# Mutations in a nanobody directed at a bacterial HPt domain

The target is a bacterial HPt domain-containing protein.

Target sequence: MSDTPLLSVEETLERMSGDRDLLSSLFQLYMDDAPKKLRNLDEYADQGDFYQIERIAHSLKGASATVGATRLCQLAAELEKAAKAGSQEQMALLRSELGLTCDQTLESMREFCAGS

Starting nanobody (both chains numbered sequentially): QVQLVESGGGSVQAGGSLRLSCAASGSTDSIKQMGWFRQAPGKEREGVAALLVALGFPYYANSVKGRFTVSLDNAKNTVYLQMNSLKPEDTALYYCAASESDKITRLPLSKFQYWGQGTQVTVSA

Modelled complex:
């Protein structure tokens, strides 16, 4: 199926007026931030705290949209929806997909930052 | 709608510091950027500093880079401007502004939809 891209680099760079150094700095901030959010998500899931899962999913969605991490943004939006609905099985599936997708997305960001 | 309330303006001697605050209230979920503009007498309003709210990612006009710091307290929906090493040319009316766009542009006024009333900063020699 046509999957949402991991990272919409050209579109995000256009939003930065073509400034590659600025985009690299934005990616570095995200690479520090996203793993913290996923760690908190795992802790809230272990506690069964659906409200905090919803809040961190909303936060991850906003951060991912900002950096052009389009697939993570979509998964975070789905996680937020599942948390509102109390759909624990769907939340567990989405958390697994988020973890894998985050690793792939951060690797793409590292490649961008190194190729500057 | 979004309301922005500035505070922290005042008078200071050159070399001094001031910290401006801007509290946002209302329908803030749609706000993607918050920042600061300024207007000196007889000059056009110009961008000073702003940040992308979701990550607290700051960016600056060249004239203030290294001297000013913009930051965000998400819990209070408040953006700050720490102004150090102030110069007489920093004297201006300082405005808080907010944008629903996540485009980082060179702080053009047209990309910011919401504005505060302004707070005066005066730096004497």
């Amino acid at each position: 199926m046509s999957d949402t891209p991991l990272l919409s680099v050209e579109e995000t760079l256009e939003r930065m007026s073509g400034d590659r150094d600025l985009l690299s700095s934005l990616f570095q901030l995200y690479m520090d931030d996203a793993p913290k959010k996923l760690r908190n998500l795992d802790e809230y899931a272990d506690q069964g705290d659906f409200y905090q899962i919803e809040r961190i999913a909303h936060s991850l969605k906003g951060a991912s949209a900002t950096v052009g991490a389009t697939r993570l943004c979509q998964l975070a939006a789905e996680l937020e929806k599942a948390a509102k609905a109390g759909s624990q099985e769907q939340m567990a599936l989405l958390r697994s997909e988020l973890g894998l997708t985050c690793d792939q997305t951060l690797e793409s960001m590292r490649e961008f930052c190194a190729g500057s | 709608q979004v309301q922005l309330v500035e505070s922290g303006g005042g008078s200071v001697q050159a070399g001094g510091s001031l910290r401006l605050s801007c509290a946002a209230s209302g329908s803030t979920d749609s706000i993607k950027q918050m920042g600061w503009f300024r207007q000196a007498p007889g000059k056009e309003r110009e961008g000073v500093a702003a940040l992308l709210v979701a990550l607290g990612f700051p960016y600056y006009a060249n004239s203030v880079k290294g001297r000013f710091t913009v930051s965000l307290d998400n819990a209070k929906n408040t953006v700050y401007l720490q102004m150090n090493s102030l110069k007489p040319e920093d004297t201006a009316l300082y405005y808080c502004a907010a944008s629903e766009s996540d485009k980082i542009t060179r702080l053009p006024l047209s990309k910011f939809q919401y504005w505060g009333q302004g707070t005066q900063v005066t730096v004497s020699a």

Everything said here about structures and binding comes from computational prediction, not measurement.

## I104Q

I104Q on the binder lowers predicted binding relative to the template, the best design so far and initially the starting nanobody. Ile104 in CDR3 forms a backbone hydrogen bond with target Arg15 and lies against target Met16 and Leu22. The mutant has no reliable pose, so its contacts cannot explain the decline.

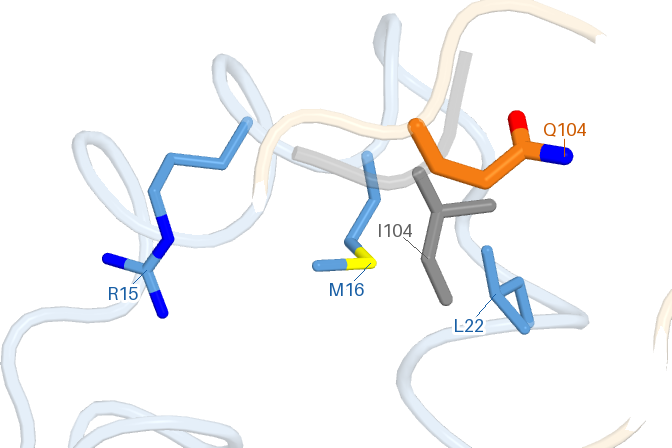
I104Q beside target Arg15, Met16 and Leu22, with the old side chain gray, the new one orange and target residues blue. These views use one predicted model apiece and draw its polar contacts as dashes; the discussion ignores those that don't recur across predictions.

## L52F, A54I, G56Q and D102Y

The mutant carrying L52F, A54I, G56Q and D102Y is predicted to engage the target far less strongly than the template. In CDR2, Leu52 and Ala54 originally touch target Thr66 and Gly62 respectively, while Asp102 in CDR3 forms a salt bridge with target Arg15. Every replacement adds bulk, so crowding is plausible, but no dependable pose emerges.

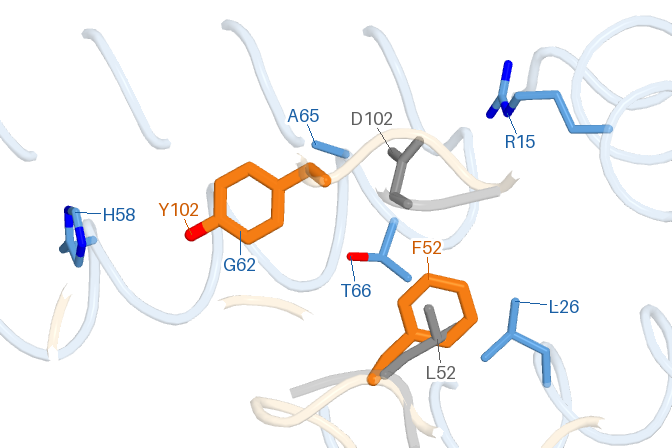
D102Y and L52F with target Arg15, Leu26, His58, Gly62, Ala65 and Thr66.

## L52W and K103R

Together, L52W and K103R disfavor predicted binding. The first enlarges the side chain facing target Thr66; the second keeps the positive charge of a CDR3 residue resting on target Arg15. The mutant cannot be placed with confidence.

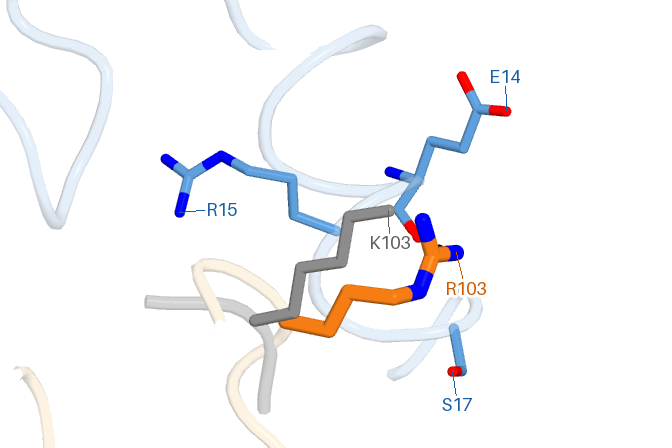
K103R near target Glu14, Arg15 and Ser17.

## L52W

Versus the template, L52W alone is predicted to bind far worse. Tryptophan in place of the leucine at target Thr66 is enough to leave the pose uncertain in this background. The preceding pair fared less badly, hinting that K103R softens the loss.

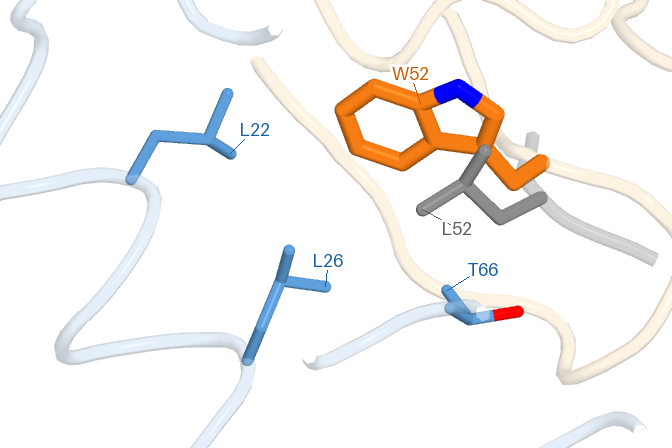
L52W among target Leu22, Leu26 and Thr66.

## L52R, A54D, G56Q and I104P

L52R, A54D, G56Q and I104P send predicted binding sharply down. They put charges where nonpolar side chains met target Thr66 and Gly62, and proline removes the backbone NH at position 104, which may disturb pairing with target Arg15. Without a trustworthy pose, these explanations remain conjecture.

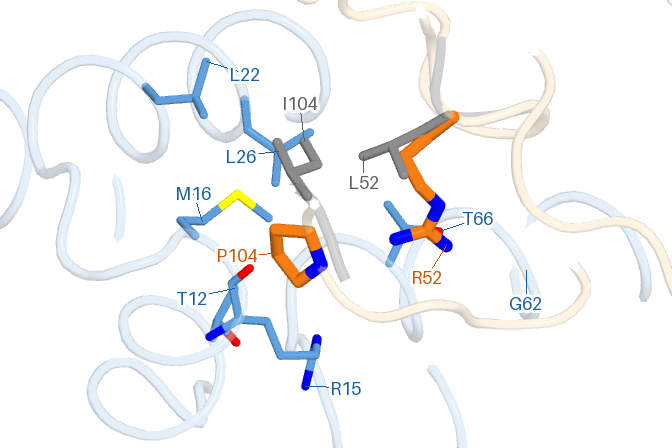
I104P and L52R, overlaid on the template's pose, near target Arg15, Met16, Leu22 and Thr66.

## L52Y, L55V, G56N and I104L

The L52Y, L55V, G56N and I104L mutant is expected to engage the target much more weakly than the template. Leu55 in CDR2 spans target Leu29, Asp33, Ala63 and Thr66, a reach that valine may lack. Again the pose is unresolved, and no single mutation can be blamed.

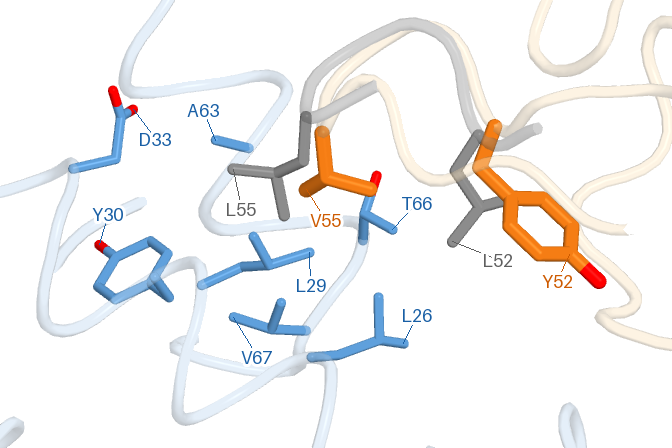
L55V and L52Y with target Leu26, Leu29, Tyr30, Asp33, Ala63, Thr66 and Val67.

## T28V

T28V in CDR1 has an essentially neutral influence on predicted binding. Neither threonine nor the similarly sized valine makes a persistent target contact. The starting nanobody remains the template.

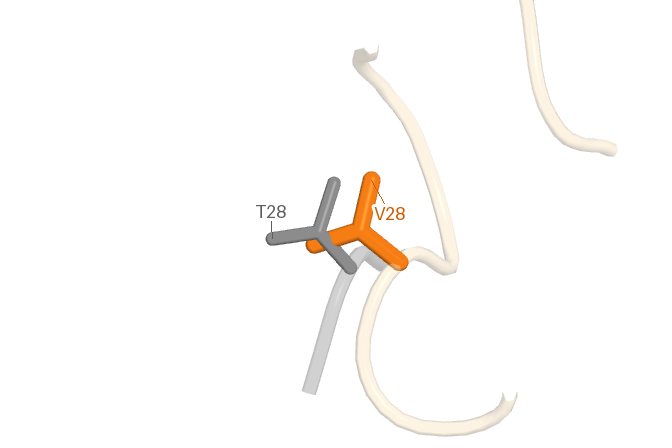
T28V, with no target residue close enough to draw.

## K32W

Versus the template, K32W is predicted to bind better. Lys32 in CDR1 has no stable contact, whereas tryptophan lies against target Ala65 and Thr66. Its broad ring probably suits these small helical side chains, burying surface that lysine left exposed.

Elsewhere, binder Leu52 reaches target Leu26 and binder Arg106 pairs with target Asp19. Binder Asp102 trades its salt bridge to target Arg15 for a backbone hydrogen bond. This mutant becomes the template.

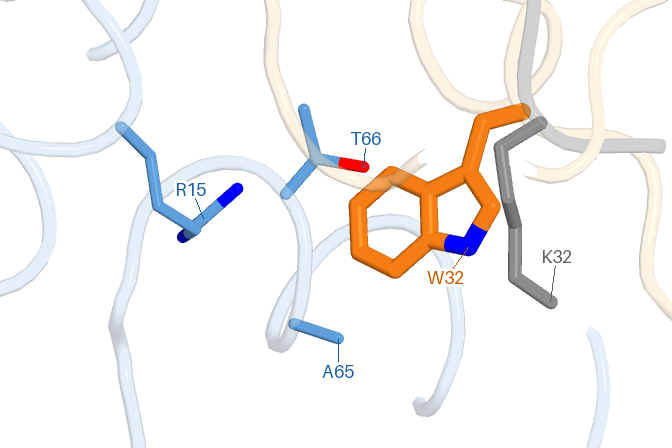
K32W with target Arg15, Ala65 and Thr66.

## L52W, F57Y, K103R and I104Q

L52W, F57Y, K103R and I104Q raise predicted binding above the template. Trp52 contacts target Met16 and Thr66, where leucine touched Leu26. Tyr57 in CDR2 keeps phenylalanine's contacts with target Leu22, Ser25, Leu26 and Leu29. Arg103 settles against target Arg15, which lysine only grazed. Gln104 preserves the backbone bond to target Arg15 and the Met16 contact, and adds Leu22.

L52W and I104Q each hurt the starting nanobody, so their effects seem to depend on context, perhaps on Trp32 anchoring the pose. None can be credited individually, and all four are carried forward.

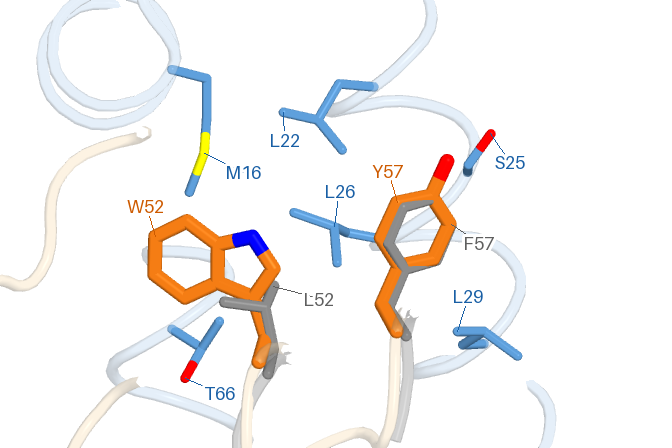
F57Y and L52W with target Met16, Leu22, Ser25, Leu26, Leu29 and Thr66.

## D102N

The D102N mutant is predicted to engage the target about as strongly as the template. Asparagine gives up the salt bridge to target Arg15, which aspartate makes again in this template, but retains the packing and backbone hydrogen bond. The charge therefore appears dispensable. The template is unchanged.

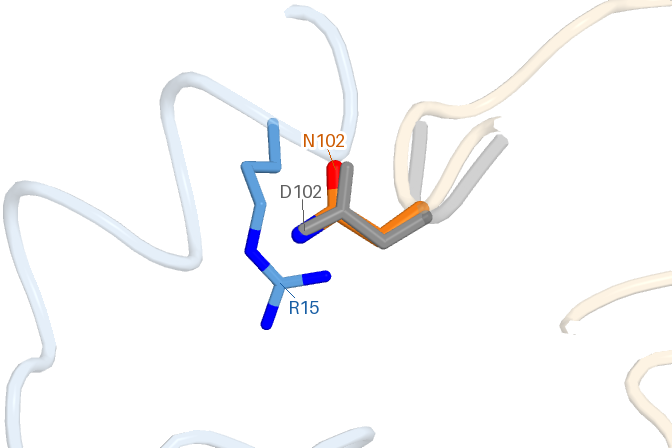
D102N beside target Arg15.

## L55I

L55I makes little difference to predicted binding. Isoleucine keeps leucine's contacts with target Leu29 and Tyr30 while losing Asp33 and Ala63, suggesting that the retained hydrophobic pair matters more. Leu55 stays.

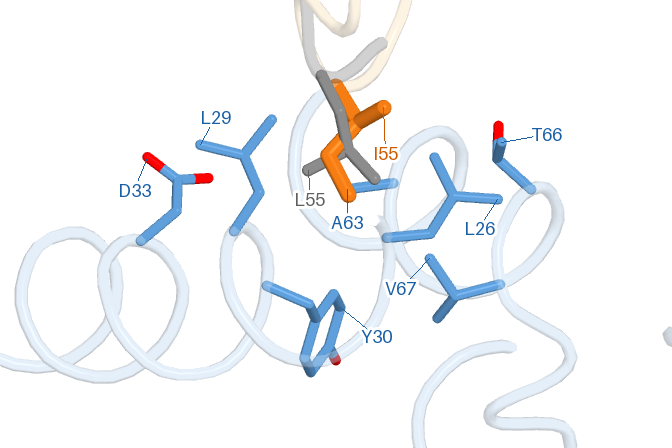
L55I among target Leu26, Leu29, Tyr30, Asp33, Ala63, Thr66 and Val67.

## W32T, A54G, Y57M and D102N

Versus the template, the combination of W32T, A54G, Y57M and D102N is predicted to bind far worse. Thr32 loses tryptophan's hold on target Ala65 and Thr66. Gly54 merely brushes the helix where alanine rested on target Gly62, and Met57 keeps the target leucines but misses Ser25. Since D102N alone is neutral, lost packing is the likely cause, with the earlier K32W result pointing to position 32. The mutant is discarded.

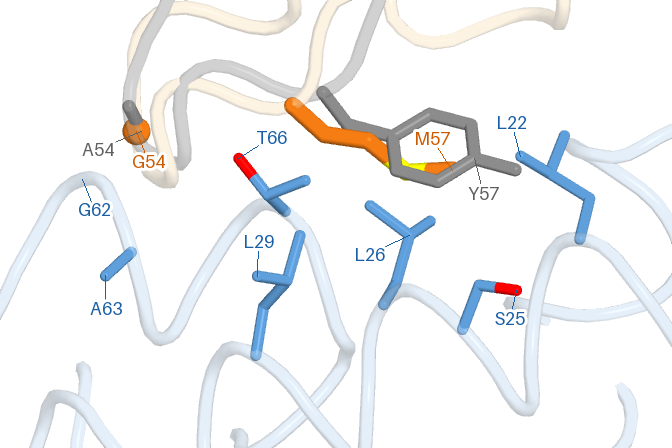
Y57M and A54G with target Leu22, Ser25, Leu26, Leu29, Gly62, Ala63 and Thr66.

## D102N and T105I

D102N with T105I moves predicted binding up. Asn102 keeps only the backbone hydrogen bond to target Arg15, and binder Gln104 gains a hydrogen bond to Asp19 in a target loop. The neutrality of D102N alone implicates T105I, yet neither residue at position 105 steadily touches the target. An indirect effect on CDR3 shape is possible. Both mutations enter the template.

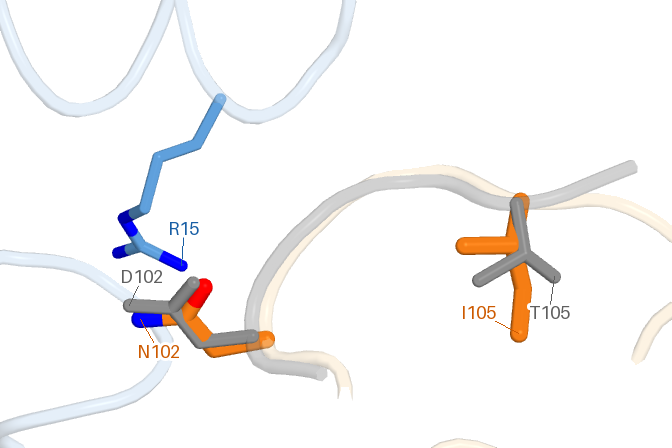
D102N and T105I near target Arg15.

## Y57R, E100T, R106K and P108R

The Y57R, E100T, R106K and P108R mutant is predicted to engage the target more strongly than the template. Arg57 maintains contact with target Leu22, Leu26 and Leu29 and now hydrogen-bonds to Ser25, plausibly because arginine combines an aliphatic stem with a polar tip. Binder Trp52 also gains target Leu26. The CDR3 positions make no lasting contact before or after, but their added positive charge might suit this acidic target. All four mutations are retained, their separate contributions unknown.

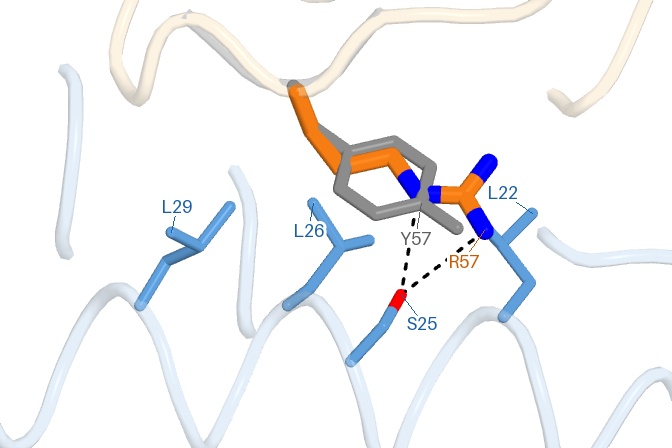
Y57R against target Leu22, Ser25, Leu26 and Leu29.

## R57F, N102D, R103K and Q104L

R57F, N102D, R103K and Q104L jointly disfavor predicted binding. Phe57 touches target Ser25 without hydrogen bonding, Lys103 lacks the salt bridge that Arg103 now makes with target Glu14, and Leu104 cannot hydrogen-bond to target Asp19. Asp102 regains packing against target Arg15, but binder Trp52 and Ala54 lose target Leu26 and Ala63 respectively. The lost polar contacts may explain the decline, and the template stands.

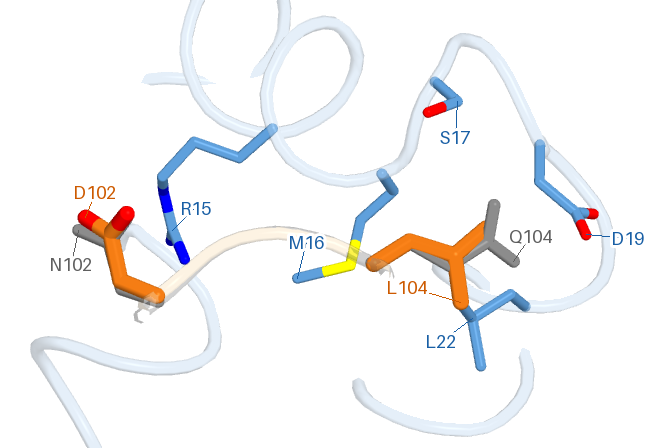
Q104L and N102D with target Arg15, Met16, Ser17, Asp19 and Leu22.

## What the target favors

The best design is the template formed by Y57R, E100T, R106K and P108R. It has a confidently modelled interface and is predicted to bind far better than the starting nanobody.

Final sequence: QVQLVESGGGSVQAGGSLRLSCAASGSTDSIWQMGWFRQAPGKEREGVAALWVALGRPYYANSVKGRFTVSLDNAKNTVYLQMNSLKPEDTALYYCAASTSNRQIKLRLSKFQYWGQGTQVTVSA

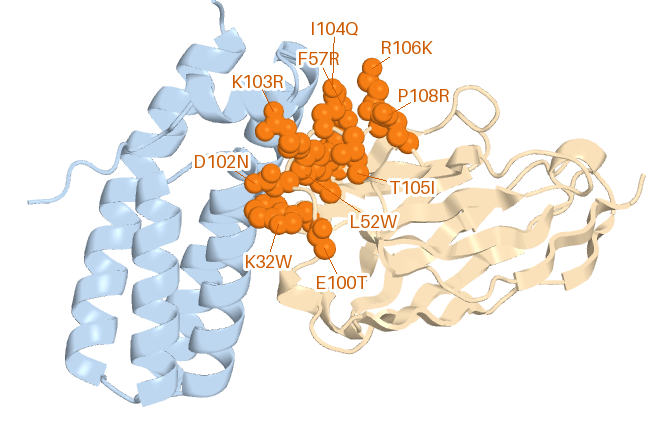
The final complex, with the target pale blue, the binder pale orange and side chains that differ from the start as orange spheres.

The predictions favor broad nonpolar coverage of the target's helices. Binder Trp32, the clearest individual gain, covers target Ala65 and Thr66, while Trp52 spans Met16, Leu26 and Thr66. Alanine fits position 54 against target Gly62 and Ala63, and leucine or isoleucine serves at 55 against target Leu29 and Tyr30.

Around this core, the models favor side chains that also make polar contacts: binder Arg57 with target Ser25, Arg103 with Glu14, and Gln104 with Asp19. Binder Asp29 hydrogen-bonds to target His58, though it is never varied. Positions 102 and 104 hold target Arg15 through backbone hydrogen bonds, and 102 needs no charge.

The predictions argue against shrinking Trp32, enlarging position 52 in the otherwise unchanged starting nanobody, or removing the peripheral polar contacts together. Proline at 104 and replacements of Ala54 also look unpromising, although they appear only in combinations.